# Mutating a minibinder against the Thoeris protein ThsB

The starting design was a 92-residue minibinder modelled against ThsB, a TIR-like domain protein of the bacterial Thoeris antiphage system.

Target sequence: MGLARAFVGFSSTDIHNYRLMQAWKANSNIDFNFADCQLNSALNSQSEVYIKRKCRERINMAGKYLMLIGKDTRSRHKYVRWEAEVAIEKGCTIIGVNLDGSRYMVKETCPPIIRDIGAIFVPFLPKIIAYAIENYSMANDNDNYHYLEHIYTSLGYK

Starting design: MIDVEELLNIGRLLPPPLREVLRSYGIGAKPPGPRAYVDRSGRLWVSDGADDEPQLVREEDQPVVRRAMDEARERTERAREQRPPDLEPRPR

In silico complex, binder last:
């Protein structure tokens, strides 16, 4: 059984959160894993056209798009907004990850592009993120979803 | 800004009459697709979902927009009937 694939989109101000996710993946004591489809940083020297082409290929391969939502994501998202557009176009499942720890959509921080489209929102916590990657399939509707409390309890959260 | 009573994602598959109307507001079929709103006084608004800057729907355009909203509402109702029991929708 292969790992679920995902592409993680984030503002440059949130790169430390992305790096923490990579540390979670590497830690055998943390039950957190997925097949990361994000681009290699060595591509930063390439043209914008080339980078966008490679991102589109990776997002299509992933099938799931995780957006890390920090305080600047809504306003600082040249590539994050574009990545989300591609993910929606390709029919990816959209997962919003609130870096402030909120368990549901937060209007003040959530970029409009993933609002009210059937996306799910989770806090920046490893077990619930992994649970969403494994289990959530996006419906074509007008809602913002979140998990019920008993899911968090079952994962050991309070 | 809008005191929203109802918000609906219209979707990206736009019938030609709706596409033409929305084009006149500068709204295309770019992801996530256009949105339509009903405010508390019953007025209709549309926006490009990506930028979410609503524009008031002109009177002559209202029938086409209302039809699109009806279809979106039906899709949403069907989707809610199929949702897993471990999820809850949270409207704005």
């Amino acid at each position: 059984m292969g790992l679920a694939r995902a592409f993680v989109g984030f503002s440059s101000t949130d790169i430390h959160n992305y790096r923490l996710m990579q540390a979670w993946k590497a830690n055998s004591n943390i039950d957190f894993n997925f097949a990361d489809c994000q681009l290699n940083s060595a591509l930063n020297s390439q043209s914008e056209v080339y980078i966008k082409r490679k991102c589109r290929e990776r997002i299509n391969m992933a099938g799931k798009y995780l957006m890390l939502i920090g305080k600047d994501t809504r306003s600082r998202h040249k590539y994050v907004r574009w990545e989300a557009e591609v993910a929606i176009e390709k029919g990816c499942t959209i997962i919003g990850v609130n870096l402030d720890g909120s368990r549901y959509m937060v209007k003040e921080t959530c970029p409009p592009i993933i609002r009210d489209i059937g996306a799910i929102f989770v806090p920046f916590l490893p077990k619930i993120i992994a649970y969403a990657i494994e289990n959530y399939s996006m419906a074509n509707d007008n809602d913002n979803y979140h998990y019920l409390e008993h899911i968090y309890t079952s994962l050991g959260y309070k | 800004m809008i005191d929203v009573e109802e918000l609906l994602n219209i979707g990206r598959l736009l019938p030609p009459p709706l596409r033409e109307v929305l084009r006149s507001y500068g709204i295309g079929a770019k992801p996530p697709g256009p949105r339509a709103y009903v405010d508390r006084s019953g007025r209709l608004w549309v926006s490009d979902g990506a930028d979410d800057e609503p524009q008031l729907v002109r009177e002559e355009d209202q029938p086409v927009v209302r039809r699109a909203m009806d279809e979106a509402r039906e899709r949403t109702e069907r989707a809610r009937e199929q949702r897993p029991p471990d999820l809850e929708p949270r409207p704005r």

All structures and binding effects described here were computed with a model, and none was measured.

The binder lay across two patches. Its C-terminal stretch, Asp86 to Arg90, paired backbone to backbone with target Asn144, His146 and Leu148. At the other patch, binder Pro31 and Pro32 rested around target Ile88 and Ile113, while binder Asp51 and Asp52 formed salt bridges with target Arg81 and Arg115. The binder's second helix also met the target loop from Asp141 to Asp143.

Each trial mutated the best design so far, called the template, and was compared with it.

## Trial 1: Pro31→Glu + Ala50→Pro + Glu88→Arg

This variant scored far below the starting design, which remained the template. Pro31 had rested against target Glu85, Ile88 and Glu89, so a glutamate there probably faced repulsion. Ala50 had only grazed the target, and Glu88 had paired through its backbone with target His146. The variant could not be placed reliably, leaving each mutation's share unknown.

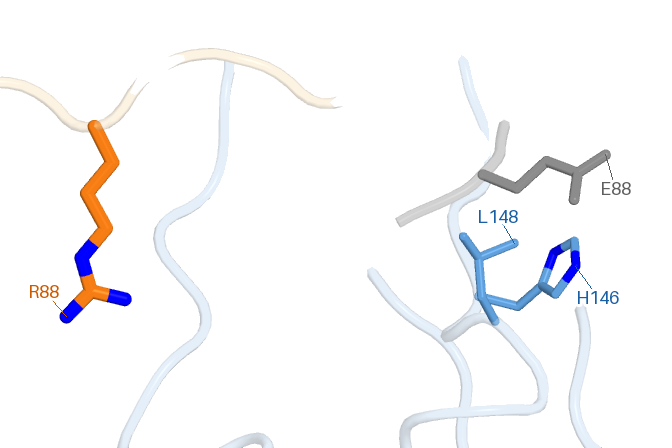
Glu88→Arg overlaid on the template's pose, with the old side chain in gray, the new one in orange, and target His146 and Leu148 in blue. Only one of the repeated predictions is pictured each time, with dashes for its possible hydrogen bonds; the discussion ignores those that don't recur across predictions.

## Trial 2: Pro85→Ile + Leu87→Ala + Arg90→Trp

The predicted effect was strongly negative, and the set was dropped. No dependable complex emerged. In the template, Pro85 was peripheral, Leu87 lay against target Tyr136 and Tyr147, and Arg90 leaned on target Tyr104. Alanine at 87 would give up much of that hydrophobic contact, a plausible cost, though the bulky tryptophan may also have mattered.

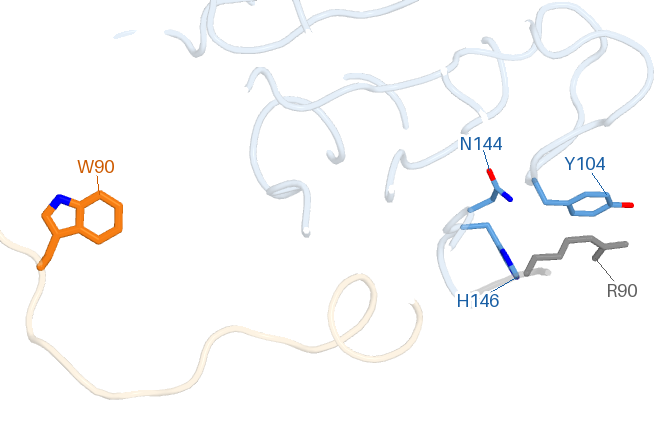
Arg90→Trp on the template's pose, near target Tyr104, Asn144 and His146.

## Trial 3: Asn9→Tyr + Pro32→Glu + Arg92→Gln

These mutations were predicted to impair binding severely and were not kept. Asn9 had made a backbone hydrogen bond to target Asn142, Pro32 had covered target Ile113 and Ile117, and Arg92 had sat near the like-charged target Lys107. Putting a carboxylate against isoleucines looked the likeliest problem, but there was no trustworthy structure to check.

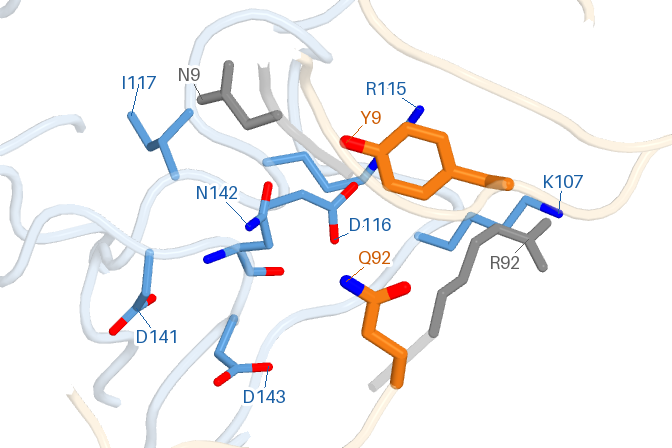
Asn9→Tyr + Arg92→Gln on the template's pose, with target Lys107, Asp116, Asn142 and Asp143.

## Trial 4: Arg75→Val + Ala79→Leu + Leu87→Asn

The combination badly underperformed in silico and was discarded, its binding mode unresolved. Arg75 had just brushed target Asn140, and Ala79 had sat against target Asp141, where leucine may have been too large. Asparagine at 87 also offered a polar amide to target tyrosines that had been meeting a hydrocarbon.

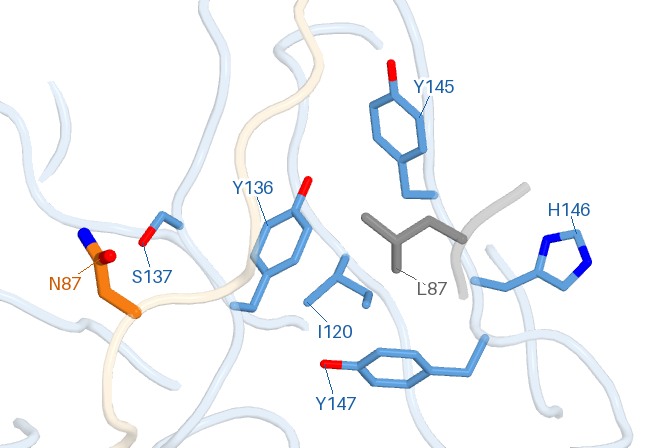
Leu87→Asn on the template's pose, among target Ile120, Tyr136, Tyr145 and Tyr147.

## Trial 5: Arg80→Ile + Arg83→Met + Glu88→Met

This set scored far below the template, which stayed unchanged. Isoleucine could not maintain Arg80's salt bridge with target Asp143. Arg83 had been marginal, near target Tyr145, and Glu88's hydrogen bonds used backbone atoms that methionine also has. That made the salt bridge the natural suspect, although the model gave no convincing placement.

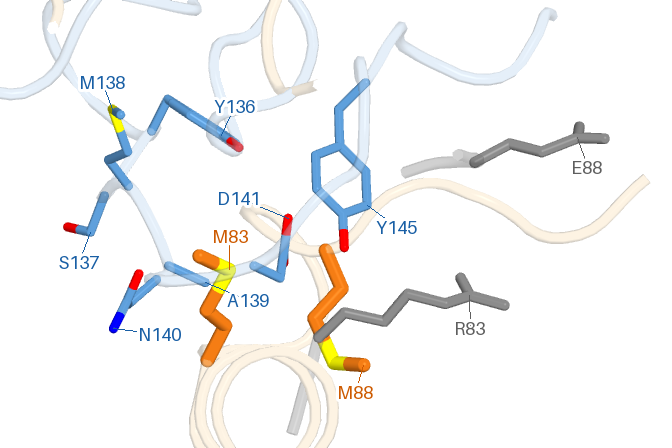
Glu88→Met + Arg83→Met on the template's pose, with target Tyr136, Asn140 and Tyr145.

## Trial 6: Asn9→Leu + Pro31→Phe + Ala79→Gly

A large negative effect was predicted, so these were left behind too. The new contacts were too uncertain to read. Phenylalanine replaced a compact, rigid ring against target Ile88, glycine removed the methyl touching target Asp141 and may have loosened the helix, and leucine altered a residue bonded to target Asn142.

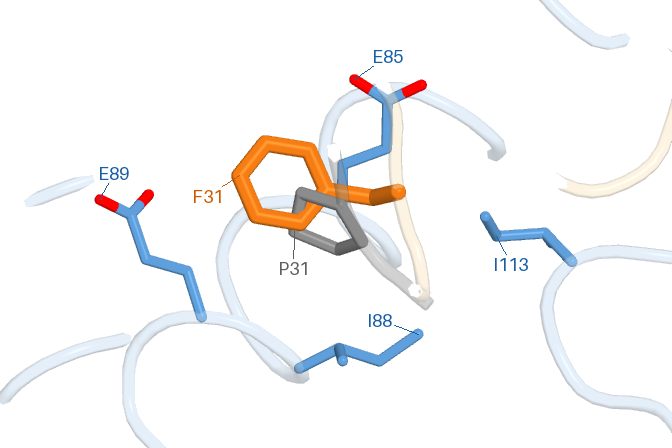
Pro31→Phe beside target Glu85, Ile88, Glu89 and Ile113.

## Trial 7: Pro32→Lys

On its own, Pro32→Lys was predicted to impair binding greatly, and it was rejected. Proline had supplied a nonpolar ring to target Ile113 and Ile117 while restraining the binder's loop. Lysine is flexible and charged, and with it the model found no reliable way to seat the binder.

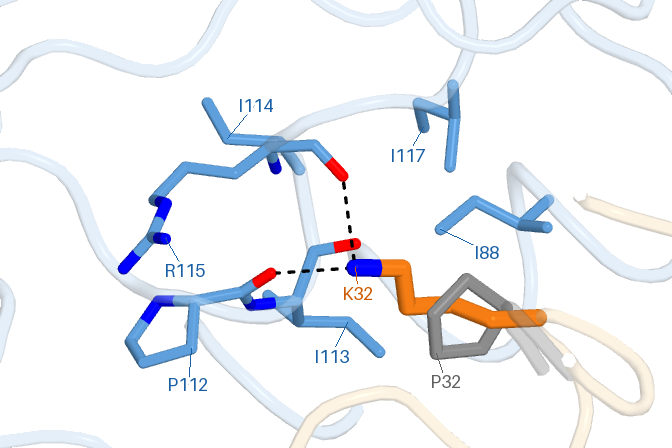
Pro32→Lys with target Ile88, Ile113, Arg115 and Ile117.

## Trial 8: Pro32→Asp

Aspartate also scored far below the template, again without a credible complex, so Pro32 stayed. Since opposite charges fared alike, the sign of the charge was probably not the issue. The site seemed to need proline's nonpolar surface, its backbone restraint, or both, which also fitted the glutamate in trial 3.

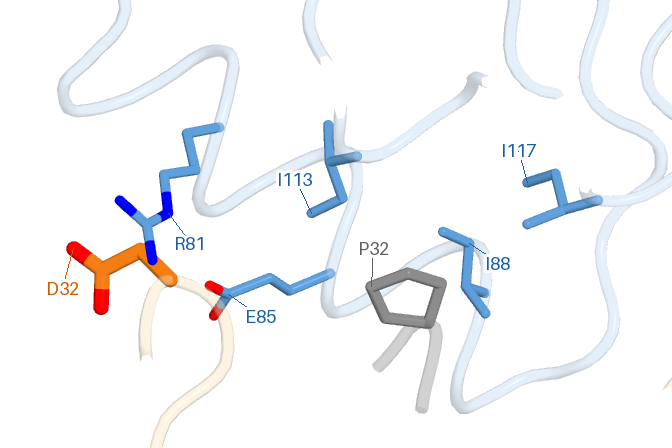
Pro32→Asp on the template's pose, near target Glu85, Ile88, Ile113 and Ile117.

## Trial 9: Leu87→Val

Leu87→Val outperformed the starting design in silico by a wide margin and became the template. Valine kept the contacts with target Tyr136 and Tyr147 and added target Tyr145, despite being smaller. It branches at the beta carbon, which favors an extended backbone, so it may have both steadied the binder's strand and fitted more closely among the rings.

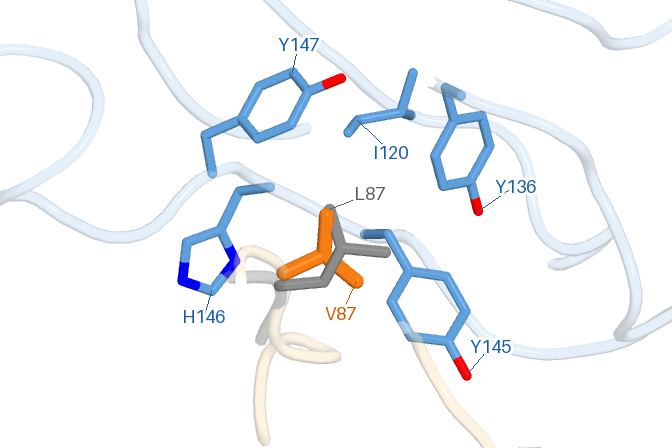
Leu87→Val among target Ile120, Tyr136, Tyr145 and Tyr147.

## Trial 10: Ala79→Glu

The predicted effect of this mutation was strongly negative, and alanine was retained. In the new template, Ala79 touched target Asn140. Glutamate preserved that contact and gained a hydrogen bond to the backbone of target Asp141, but brought its charge close to that same aspartate. Repulsion probably outweighed the added bond.

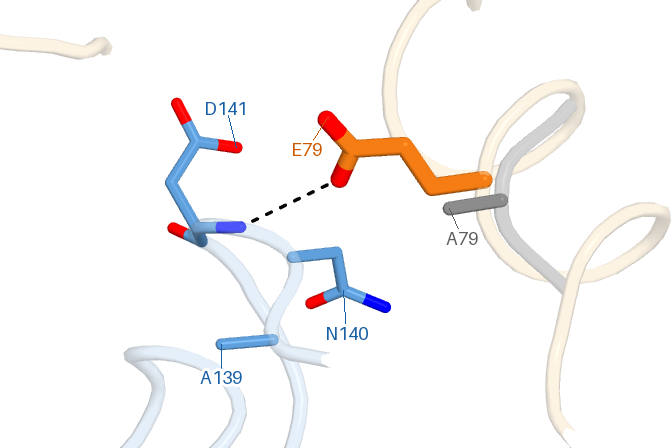
Ala79→Glu next to target Ala139, Asn140 and Asp141.

## Trial 11: Arg80→Lys + Asp86→Glu + Pro89→Trp

Together these scored far below the template and were dropped. The contacts did not explain it. Lys80 still formed the salt bridge with target Asp143, Glu86 still bonded to target Tyr131 and Leu148, and Trp89 lay on target Asp143 and Tyr145 as proline had. Losing proline's rigidity was one possible, untested cause.

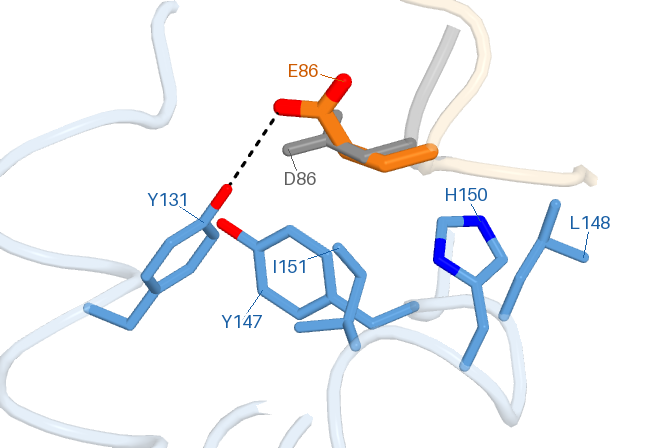
Asp86→Glu with target Tyr131, Tyr147, Leu148 and Ile151.

## Trial 12: Asp51→Gln + Arg80→Tyr + Glu88→Gln

This variant underperformed in silico, leaving the template in place. Gln51 lost the salt bridge to target Arg81, and Tyr80 lost the one to target Asp143, merely skimming target Tyr145. Gln88 kept its predecessor's contacts. Elsewhere, binder Arg35 lost its hydrogen bond to target Pro112 and its proximity to target Arg115. Weaker charge pairing was a reasonable explanation.

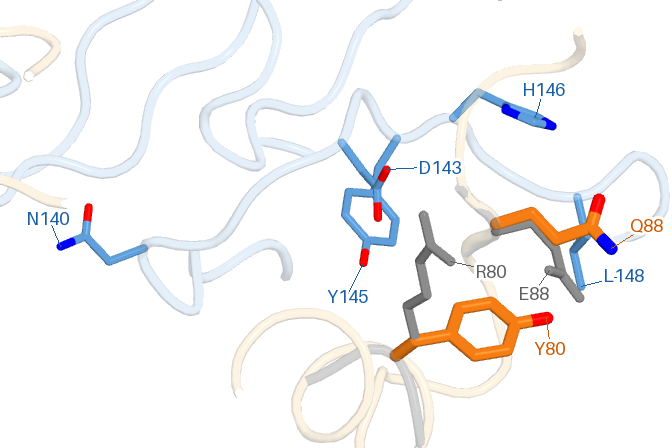
Glu88→Gln + Arg80→Tyr with target Asp143, Tyr145, His146 and Leu148.

## Trial 13: Lys30→Arg + Val87→Ile + Arg90→Leu

These mutations were predicted to improve binding, and all three entered the template. Arg30, like lysine, paired with target Glu85 while lying near target Arg81. Ile87 met the same tyrosines as valine and remained beta-branched. Leu90 retained target Tyr104 and the backbone bond to target Asn144, and added packing against target Met105 and Asn144. Broader nonpolar contact may have helped, but no single mutation could be credited.

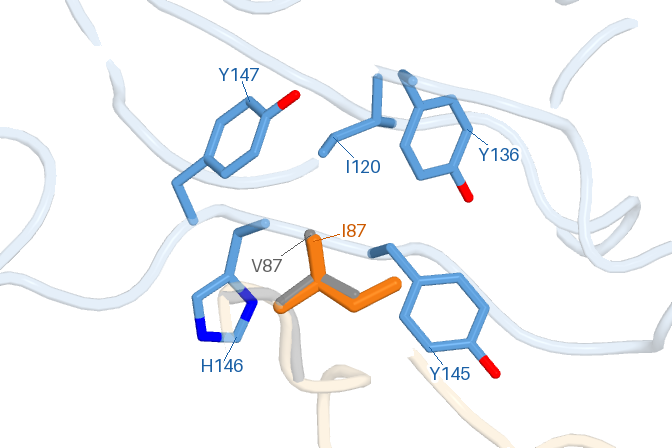
Val87→Ile among target Ile120, Tyr136, Tyr145 and Tyr147.

## Trial 14: Pro17→Ala + Asp86→Glu + Ile87→Val

The variant scored below the updated template and was set aside. Position 17 had no stable contact before or after. The longer Glu86 kept its backbone pairing but lost the hydrogen bond to target Tyr131, and binder Glu88 stopped packing against target His146. Several gains did not compensate: Val87 reached target Ile120, binder Asn9 bonded to the backbone of target Asp116, and binder Arg83 met target Tyr145.

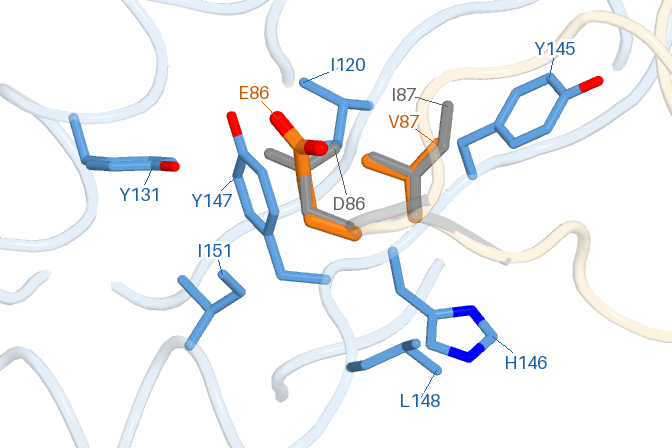
Ile87→Val + Asp86→Glu with target Ile120, Tyr131, Tyr145 and Tyr147.

## Trial 15: Gly28→Ala + Asp86→Glu + Ile87→Val

Here the predicted effect was negative, and the template held. Neither residue at 28 engaged the target steadily. Glu86 again lacked the bond to target Tyr131, while Val87 kept the tyrosine contacts and binder Ala50 picked up target Pro112. The repeat cast suspicion on the shared mutations without separating them.

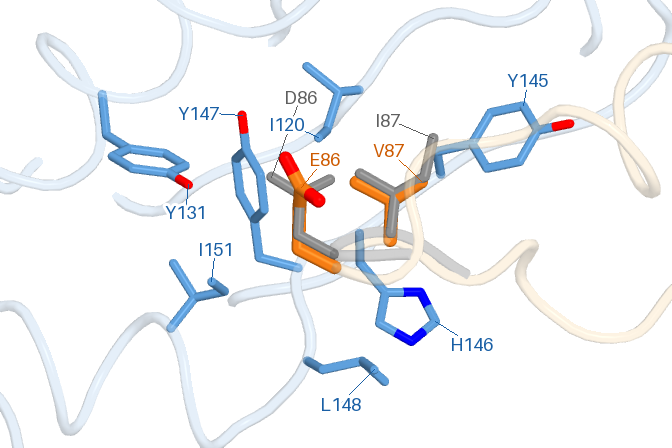
Ile87→Val + Asp86→Glu near target Tyr131, Tyr147, Leu148 and Ile151.

## Trial 16: Pro17→Ala + Glu77→Arg + Ile87→Val

This combination underperformed the template in silico and was not adopted. Positions 17 and 77 made no lasting target contact, Val87 added target Ile120, and binder Arg83 gained target Tyr145, so the contacts offered no clear cause. With Asp86 intact, the result hinted that isoleucine filled its site better than valine, although the other mutations could have affected the binder's fold.

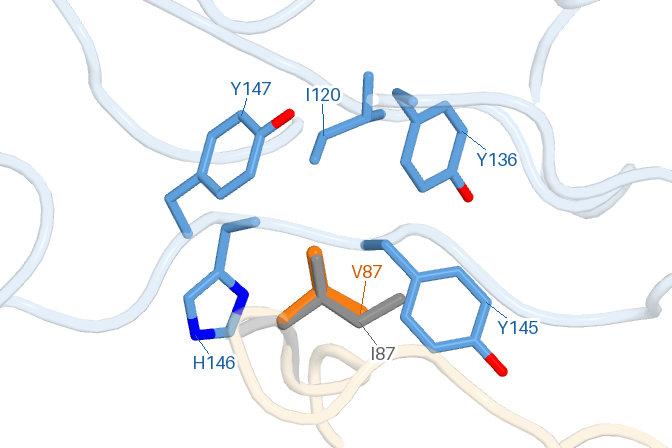
Ile87→Val with target Ile120, Tyr136, Tyr145 and Tyr147.

## Trial 17: Val38→Ala + Asp86→Glu + Ile87→Val

Binding was predicted to be impaired, and nothing was carried forward. Position 38 had no steady partner on the target. Val87 again reached target Ile120, and Glu86 again lost target Tyr131. Every variant with Glu86 had scored below its template, though that mutation was never tested alone and had kept the bond in trial 11.

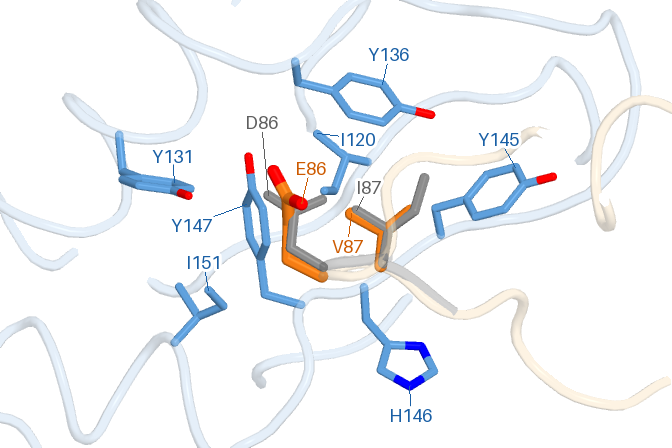
Ile87→Val + Asp86→Glu beside target Ile120, Tyr131, Tyr136 and Tyr147.

## Trial 18: Pro31→Asn + Ala50→Ile + Pro89→Met

These scored far below the template and were rejected. Asn31 gave up proline's contacts with target Glu85, Ile88 and Glu89, while the larger Ile50 reached target Arg81 and Glu85 as well as Ile113. Binder Pro32 shifted from target Ile113 to Glu85 and Ile88, and binder Arg12 also met target Ile88. Met89 kept proline's partners. The pattern suggested that the loop carrying positions 31 and 32 had slipped from its seat.

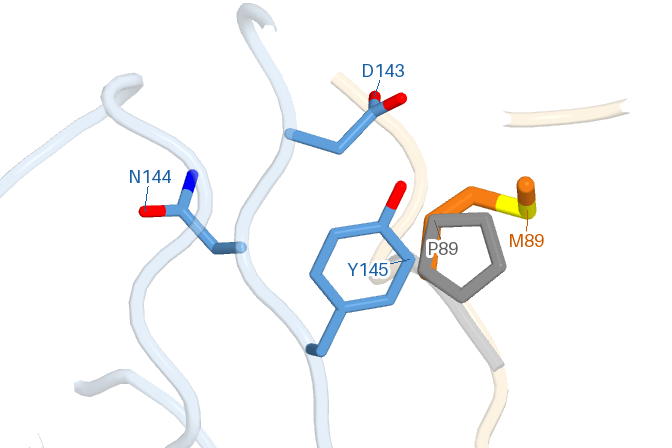
Pro89→Met against target Asp143, Asn144 and Tyr145.

## The resulting design and what ThsB wants

The best design came from trial 13 and differed from the start by Lys30→Arg + Leu87→Ile + Arg90→Leu. It scored far above the starting design, with a confidently predicted interface.

Final sequence: MIDVEELLNIGRLLPPPLREVLRSYGIGARPPGPRAYVDRSGRLWVSDGADDEPQLVREEDQPVVRRAMDEARERTERAREQRPPDIEPLPR

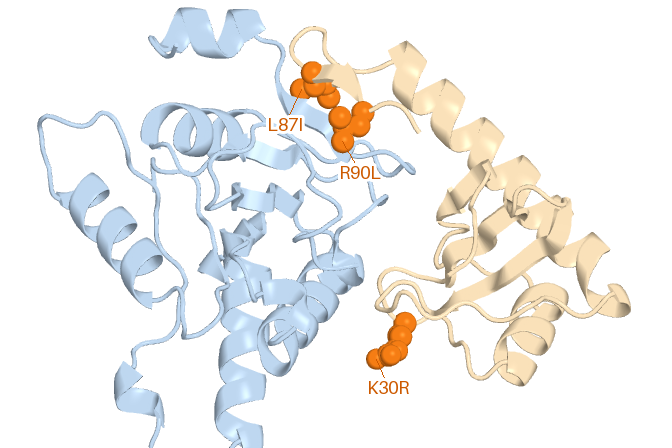
The whole final complex, with the target in pale blue, the binder in pale orange, and side chains that differ from the start as orange spheres.

The predictions favored a binder strand paired along target Asn144 to Leu148, with a beta-branched hydrophobic residue at binder position 87 facing target Tyr136, Tyr145 and Tyr147. Valine's advantage over leucine was shown alone, whereas isoleucine's further advantage appeared only in combinations. The best design surrounded it with Asp86 bonded to target Tyr131, Pro89 against target Tyr145, and a nonpolar Leu90 on target Tyr104 and Met105.

At the other patch, the predictions favored compact, rigid prolines at binder positions 31 and 32 against the target's isoleucines, with the firmest evidence at 32. Complementary charges completed the modelled interface: binder Arg30, Asp52 and Arg80 paired with target Glu85, Arg115 and Asp143, respectively.

The clearest things to avoid were a charged residue at binder position 32 and a glutamate at 79 beside target Asp141. Combined mutations also argued, less firmly, against alanine or asparagine at 87, lengthening Asp86, and replacing Pro31, Arg80 or Pro89.